Biochemist: The target is an antibiotic biosynthesis monooxygenase from Phenylobacterium, possibly just one domain, and the binder is an antibody Fv.

Target: MYVITRRFQSMSSVAEAAARAEAGLAPMLVAATGFKGYHIIDAGGGVGLSVTMFETREDADRVKDRALDWIRQNLSDLYQGEPEVTAGEVIYSARPETMGGREASSVQTEARPH

Starting Fv: VH: EVQLEQSGAELMKPGASVKISCKATGYTFTDSGIEWIKQRPGHSLEWIGEIQIRSGNLYYNEKVKGKVTFTADASSNTAYMQLSSLTSEDSAVYYCARNYRVESYWGQGTTLTVSS VL: DIELTQSPATLSVTPGDSVSLSCRASQSIRSGLHWYQQKSHESPRLLIKYASSLASGIPSRFSGSGSGTDFTLSINSVETEDFGVYFCQQIYGDTKTFGGGTKLDIK

In silico complex, binder last:
């Protein structure tokens, strides 16, 4: 799993950014091969974060430039400076067990904390 | 002040190609993309696609694949749209537009007439 | 493609009337709708972004509302400069489709 984080500063409204992204960006991400998740976080203090998750680095690379183009064109009135981008491979993941999908196993399924 | 100035009207024969220009002034050309819109007489507006100047990425309406090519020249602050294999259905007014934040700027339109 | 149906096709009014123009999407587009005005022999002008956000320089007599599939452009007390054609555009899908337009005519 590959994750792209974007950190935005001096945001006038994270909620408005999320509403625009829900309408204009999320459909493209959801339809993309290997898409695993998209989250927008209001971190307070005028800081917004986005987390976009894909199955592989190659999957993320296919859409990352289009997503950035959209962000610059549609959200740049809501933040200052350039977003700080950090991306990498997930090397550990732990999640709560889901109904009917529980596994007491290693890293090939949802991880069990110890 | 932001301005988009398009090239003049074109009269073309079927099967020819044409290149329409859109010169941008009053802003940093690489800060936003240029969209292209078609309007046939008696029809609504049709989104053709866009070019993102900074990245060079191109996004086409699926219905115009193979018909339309976008380019840009950053040294002249000009975006171009080329239409190939012209037919009478390509007769329309073509607009370039810059949408940035809550602002929208449109070129004056370029009338293309394809007549045999 | 996401289809947008505008109604009515034509609306005849007297200056001072208040009007509402309808745009309906074939599927939910959330708030991903823009409204444009086009006067005869002019380029389109953006009125409303994202269903309800007034564009720069647009008079406050214009307003937009709706989300999902049903959207409304309202003009409170129509002025003579408001006559023309109004288009909705969705930006939710990969193809940014437009509605068929509503012509606002003087009665």
């Amino acid at each position: 799993m590959y994750v792209i984080t974007r950190r935005f500063q001096s945001m006038s409204s994270v909620a408005e950014a999320a509403a625009r992204a829900e309408a204009g960006l999320a459909p493209m991400l959801v339809a993309a091969t290997g898409f695993k998740g998209y989250h927008i976080i209001d971190a307070g203090g005028g800081v917004g974060l986005s987390v976009t998750m894909f199955e592989t680095r190659e999957d993320a690379d296919r859409v990352k430039d289009r997503a950035l183009d959209w962000i610059r064109q549609n959200l740049s009135d809501l933040y200052q400076g350039e977003p700080e981008v950090t991306a990498g491979e997930v090397i550990y993941s732990a999640r709560p067990e889901t109904m009917g999908g529980r596994e007491a196993s290693s890293v090939q399924t949802e991880a069990r904390p110890h | 002040e932001v301005q988009l100035e398009q090239s003049g009207a074109e009269l073309m024969k079927p099967g020819a190609s044409v290149k329409i220009s859109c010169k941008a002034t009053g802003y940093t050309f690489t800060d936003s993309g240029i969209e292209w819109i078609k309007q046939r007489p008696g029809h609504s507006l049709e989104w053709i696609g866009e070019i993102q100047i900074r990245s060079g990425n191109l996004y086409y309406n699926e219905k115009v694949k193979g018909k339309v090519t976008f380019t840009a020249d950053a040294s002249s602050n000009t975006a171009y749209m080329q239409l190939s294999s012209l037919t009478s259905e390509d007769s329309a007014v073509y607009y370039c537009a810059r949408n940035y934040r809550v602002e929208s700027y449109w070129g004056q339109g370029t009338t293309l007439t394809v007549s045999s | 493609d996401i289809e947008l149906t505008q109604s009515p096709a034509t609306l005849s009014v007297t200056p001072g009337d208040s009007v509402s123009l309808s745009c309906r999407a074939s599927q939910s587009i959330r708030s991903g709708l823009h409204w444009y005005q086009q006067k005869s022999h002019e380029s389109p002008r953006l009125l409303i972004k994202y269903a309800s956000s007034l564009a720069s320089g647009i008079p406050s007599r214009f307003s937009g509302s709706g989300s999902g599939t049903d959207f409304t452009l309202s003009i409170n007390s129509v002025e003579t400069e408001d006559f023309g054609v109004y288009f909705c555009q969705q930006i939710y899908g990969d193809t940014k489709t437009f509605g068929g337009g509503t012509k606002l005519d003087i009665k």

Where is the site?

Structural biologist: On two mostly helical stretches, E16 to M28 and D65 to D77. Numbering is sequential along each chain; HC and LC mark the antibody's heavy and light chains, and unprefixed residues are the target's. All structures, and all verdicts on binding, are computed rather than measured.

Biochemist: Each mutant is compared with the template, the best design so far. HC E50 has no steady contact, and LC Y92 rests against A23 and P27. How would HC E50→R with LC Y92→R change engagement?

Structural biologist: It is predicted to weaken greatly, with no reliable docking. Added positive charge or the lost ring could be responsible.

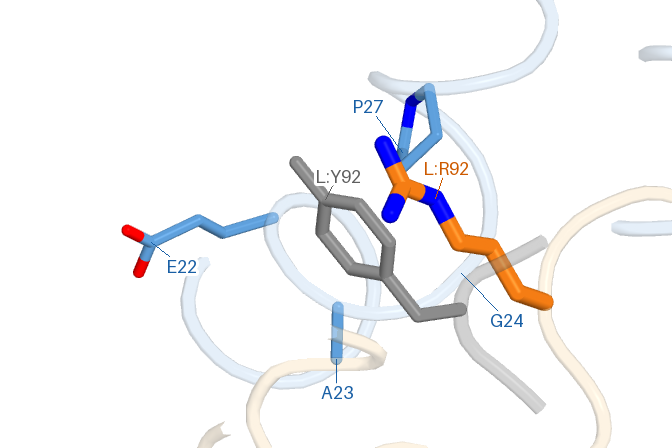
LC Y92→R near target A23 and P27, with old side chains gray, new ones orange and target residues blue. These views use one predicted model apiece and draw its polar contacts as dashes; the text follows the consensus of the predictions, so the two can differ.

Biochemist: HC G33 grazes Q73, HC N99 makes a backbone hydrogen bond with it, LC G93 has no steady partner, and LC D94 salt-bridges R66. Could HC G33→A, HC N99→T, LC G93→L and LC D94→W cost some grip?

Structural biologist: No, the modelled grip tightens, and this becomes the template. LC W94 spreads over M28, R66 and W70, HC T99 leans on Q73, and LC K49 gains a salt bridge to D77. Burying nonpolar surface may outweigh the lost charge pair, but no mutation earns individual credit.

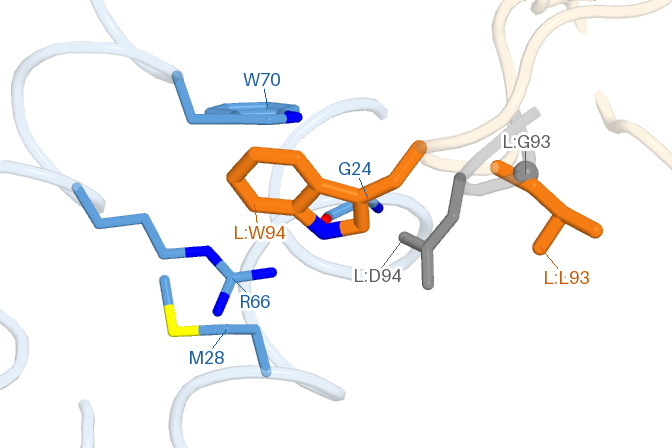
LC D94→W and LC G93→L beside target M28, R66 and W70.

Biochemist: HC N57 hydrogen-bonds to D69. HC R101, in CDR-H3, lies against S76 and D77 and bonds to the S76 and Y79 backbones. Does HC N57→F with HC R101→S lose or gain affinity?

Structural biologist: The predicted loss is large, and placement becomes uncertain. Phenylalanine cannot hydrogen-bond to D69, and serine lacks arginine's reach; either might matter.

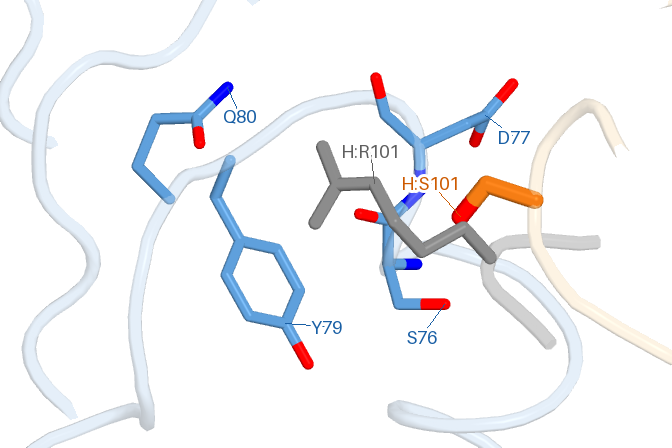
HC R101→S near target S76, D77 and Y79.

Biochemist: HC S55 also hydrogen-bonds to D69. Is HC S55→H, again with HC R101→S, likely to hurt?

Structural biologist: Yes, badly: the prediction finds no convincing fit. Histidine may crowd D69, though the shared mutation clouds the cause.

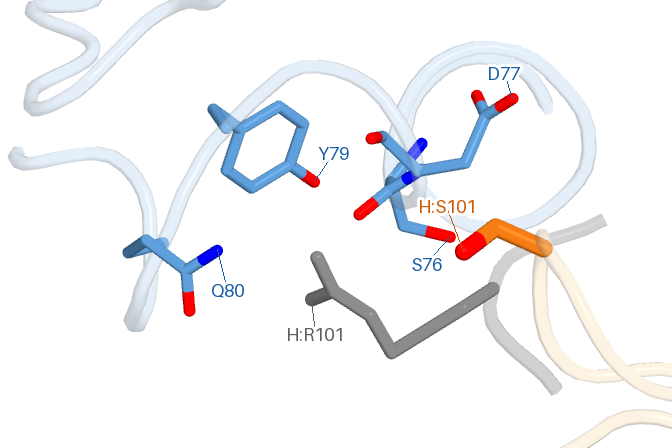
HC R101→S beside target S76 and D77.

Biochemist: HC V102 sits against N74 and D77. Would HC V102→A hurt how the binder sticks?

Structural biologist: Yes, it's predicted to hurt. Alanine makes a backbone-to-backbone hydrogen bond with Q73 but gives up valine's packing, apparently a poor trade in this template.

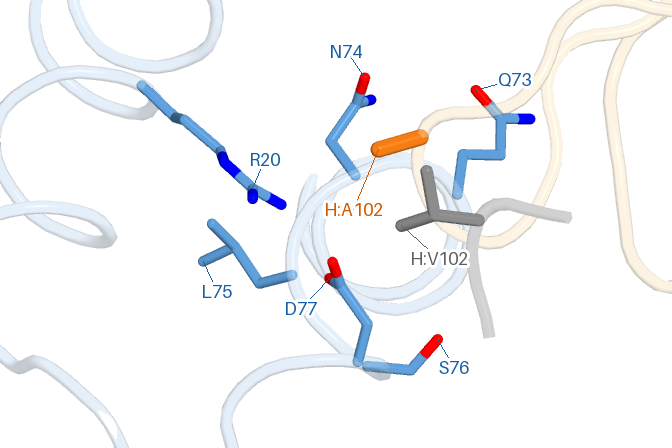
HC V102→A near target Q73, N74 and D77.

Biochemist: HC A33 and HC E35 brush Q73, HC R54 is near the like-charged R72, and HC S55 bonds to D69. Do HC A33→S, HC E35→H, HC R54→Y and HC S55→Y together improve binding?

Structural biologist: No, predicted binding is far worse, without a dependable pose. Adjacent tyrosines might overcrowd CDR-H2.

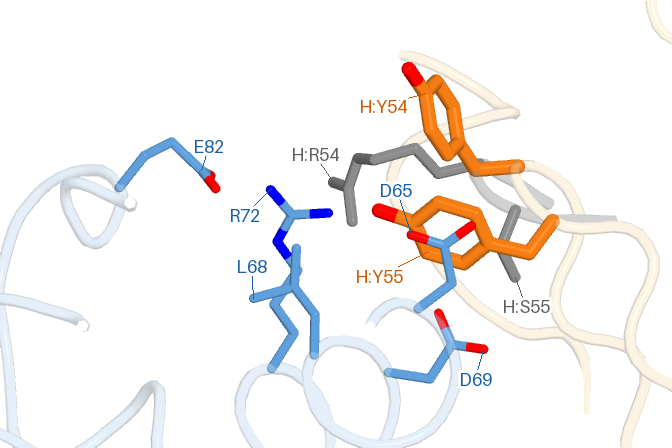
HC R54→Y and HC S55→Y near target D69 and R72.

Biochemist: How would HC N57→S alone, at that hydrogen bond to D69, change engagement?

Structural biologist: Modelled engagement weakens sharply, and the docking is unreliable. Serine is polar but probably too short, suggesting that D69 needs a donor with asparagine's reach.

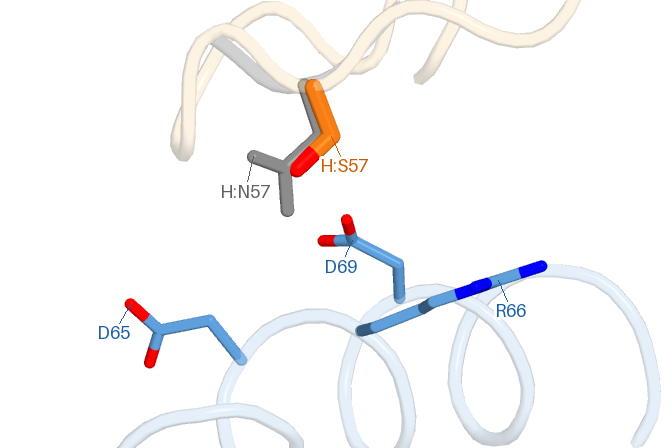
HC N57→S beside target D69.

Biochemist: LC R30, in CDR-L1, salt-bridges E22. Could LC R30→A cost some grip?

Structural biologist: No, the predicted grip tightens, giving a new template. Alanine nestles against E22, while LC Y92 gains contact with P27 and a backbone bond to G24, although HC R101 loses its bond to S76. An exposed salt bridge may be worth less than a closer fit.

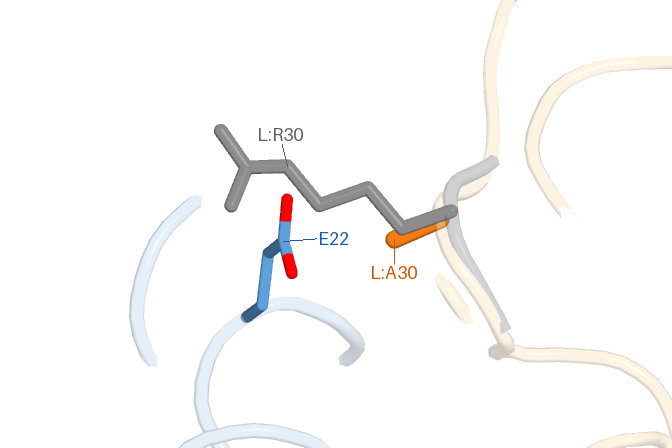
LC R30→A beside target E22.

Biochemist: HC V102 now only skims R20, Q73, N74 and D77, and LC S53 grazes E16. Does HC V102→A with LC S53→T lose or gain affinity?

Structural biologist: It gains in the prediction, and both are carried forward. HC A102 bonds to the Q73 backbone and contacts N74, HC R101 recovers its S76 bond, and LC T53 still just grazes E16. Valine may have had less packing to lose this time, but the threonine could also contribute.

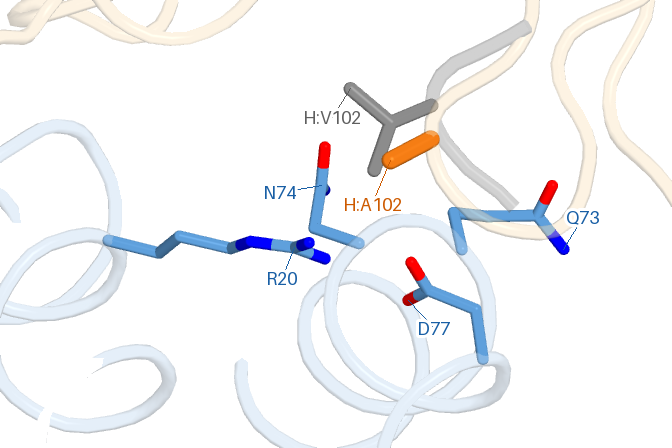
HC V102→A near target Q73 and N74.

Biochemist: HC A33 has only marginal contact with Q73. Is HC A33→G likely to hurt?

Structural biologist: Yes, it likely does. Glycine still brushes Q73, but HC N57 loses its bond to D69, LC Y92 its bond to G24, and LC W94 its contact with W70. The methyl may steady the loops indirectly.

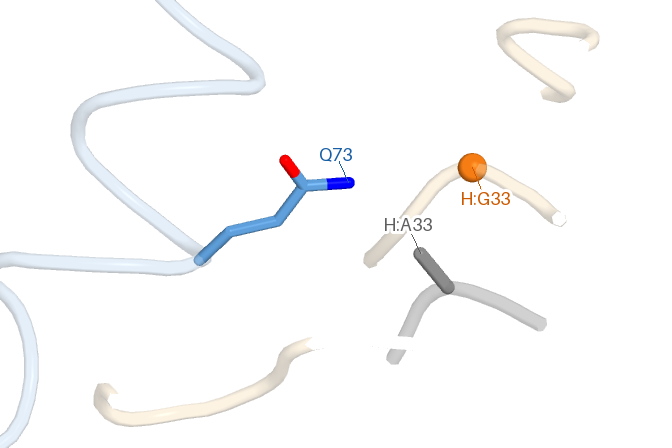
HC A33→G beside target Q73.

Biochemist: LC Y50, in CDR-L2, lies against R20 and hydrogen-bonds to N74. Would LC Y50→L hurt sticking?

Structural biologist: Yes, severely in the model, with no trustworthy placement. Leucine offers neither a flat ring for arginine nor a hydroxyl for N74, which probably explains it.

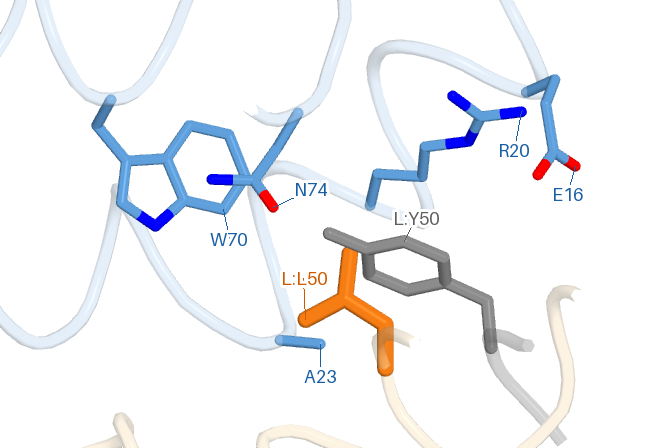
LC Y50→L near target R20 and N74.

Biochemist: LC A30 contacts E22, LC S31 skims A19 and A23, LC Y50 holds R20 and N74, and LC Y92 meets A23, G24 and P27. Do LC A30→P, LC S31→I, LC Y50→A and LC Y92→K improve binding?

Structural biologist: No, predicted binding is much worse and the pose uncertain. Removing both rings is a plausible cause, and proline may distort the loop.

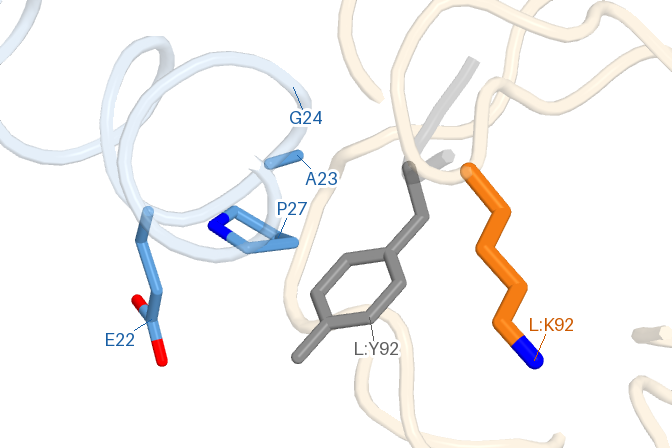
LC Y92→K near target A23, G24 and P27.

Biochemist: HC S32 has no steady contact. How would HC S32→Y, plus LC S31→G, LC Y50→W and LC Y92→W at those same light-chain contacts, change engagement?

Structural biologist: It is predicted to weaken greatly. LC W50 covers R20, A23 and W70, and LC W92 keeps A23 and P27, but the bonds to N74 and G24 vanish, as does HC R101's to S76. Larger rings may not make up for lost hydrogen bonds.

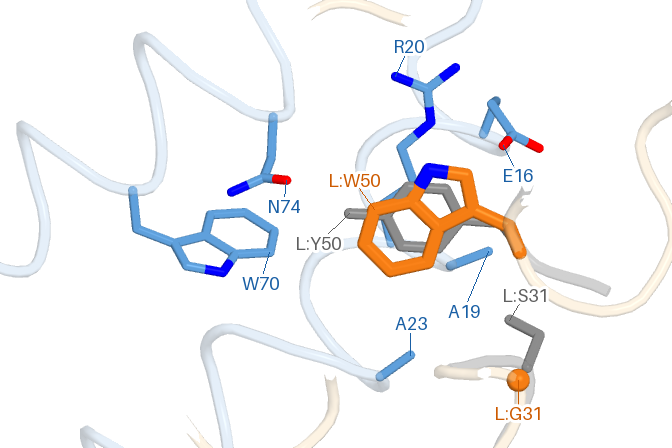
LC Y50→W and LC S31→G near target R20, A23, W70 and N74.

Biochemist: HC R101 bonds to the Q73 and S76 backbones and lies along S76 and D77; LC T53 grazes E16. Could HC R101→G with LC T53→Q cost some grip?

Structural biologist: No, the computed grip stays about the same, so the template stands. Glycine keeps the Q73 bond, HC Y100 settles against S76, and LC Q53 hydrogen-bonds to E16. Either the arginine side chain is dispensable here or those gains compensate.

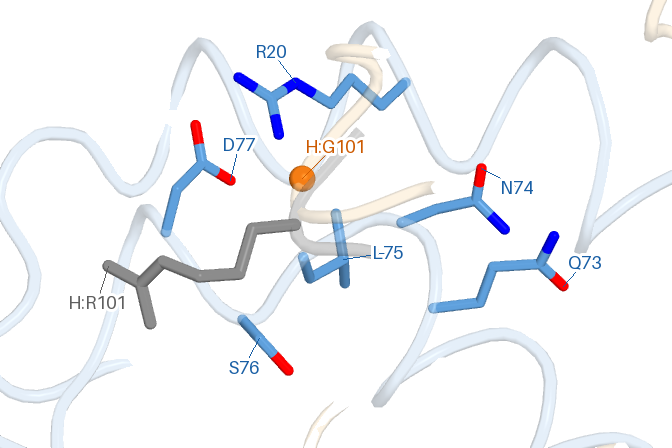
HC R101→G near target Q73, S76 and D77.

Biochemist: HC Q52 rests on D69, HC R54 on R72 and LC A30 on E22; framework LC K49 salt-bridges D77 near R20. Do HC Q52→V, HC R54→E, LC A30→Q and LC K49→E lose or gain affinity?

Structural biologist: They lose a great deal of predicted affinity. HC E54 salt-bridges R72 but approaches the like-charged E82. The D77 bridge disappears, along with CDR-H3 bonds to Q73 and S76, and those losses probably outweigh the new pair.

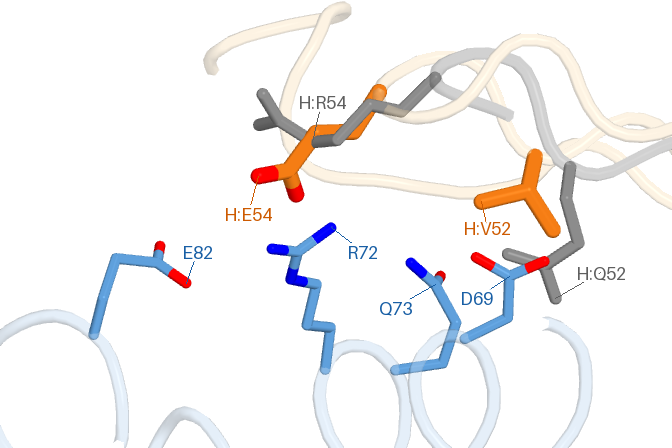
HC R54→E and HC Q52→V near target D69, R72 and E82.

Biochemist: HC Y100 brushes Q73, and LC Y50 holds R20 and N74. Is HC Y100→H with LC Y50→E likely to hurt?

Structural biologist: Yes, substantially, with no credible modelled fit. Glutamate could pair with R20 in principle, but charge seems not to replace the ring, though the histidine may share the blame.

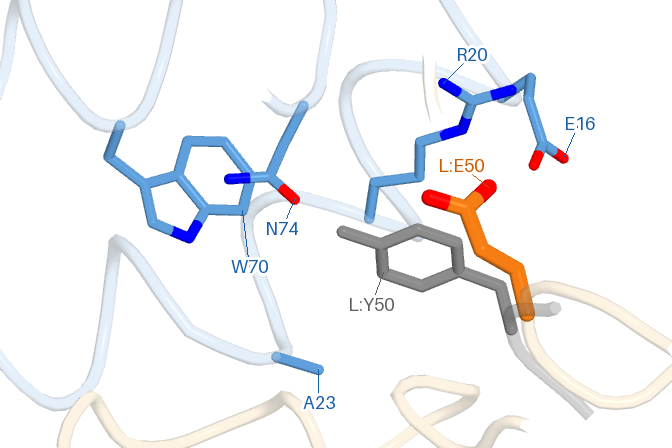
LC Y50→E near target R20 and N74.

Biochemist: In CDR-L3, LC Y92 meets A23, G24 and P27, and LC W94 covers M28, R66 and W70. Would LC Y92→S with LC W94→H hurt sticking?

Structural biologist: Yes, it's predicted to hurt greatly, leaving the docking doubtful. Smaller, more polar side chains probably cover this largely nonpolar patch poorly.

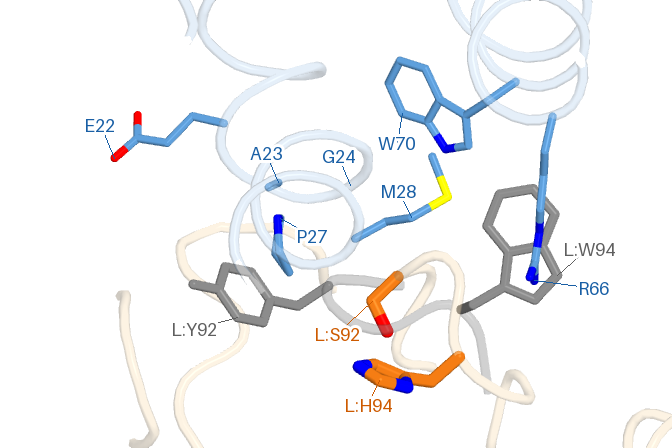
LC Y92→S and LC W94→H near target A23, P27, M28 and W70.

Biochemist: Which design is best overall?

Structural biologist: The template carrying HC G33→A, HC N99→T, HC V102→A, LC R30→A, LC S53→T, LC G93→L and LC D94→W. Its predicted binding is far better than the start's, with moderate confidence in the interface.

Final Fv: VH: EVQLEQSGAELMKPGASVKISCKATGYTFTDSAIEWIKQRPGHSLEWIGEIQIRSGNLYYNEKVKGKVTFTADASSNTAYMQLSSLTSEDSAVYYCARTYRAESYWGQGTTLTVSS VL: DIELTQSPATLSVTPGDSVSLSCRASQSIASGLHWYQQKSHESPRLLIKYASTLASGIPSRFSGSGSGTDFTLSINSVETEDFGVYFCQQIYLWTKTFGGGTKLDIK

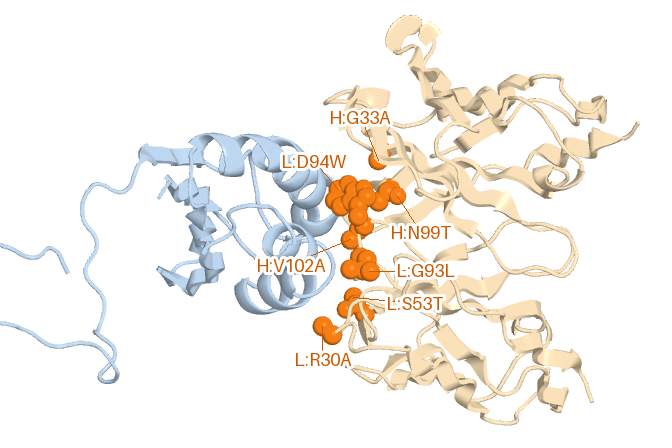
The final complex, target pale blue and binder pale orange, with side chains that differ from the start as orange spheres.

Biochemist: What does this target want from a binder?

Structural biologist: The predictions favor hydrogen-bond donors around D69: asparagine at HC 57, supported by HC S55 and HC Y59. They favor tyrosine at LC 50 for R20 and N74 and, on evidence from combined mutations, large aromatics at LC 92 and LC 94 over A23, P27, M28 and W70. CDR-H3 holds Q73 through its backbone, while LC K49 pairs with D77. Alanine suits LC 30 and HC 33, and suits HC 102 only in some settings.

They disfavor shortening HC N57, removing the HC A33 methyl and replacing those aromatics, and probably also adding bulk at HC 55. Salt bridges deserve no automatic priority, since those to E22 and R66 are given up as predicted binding improves.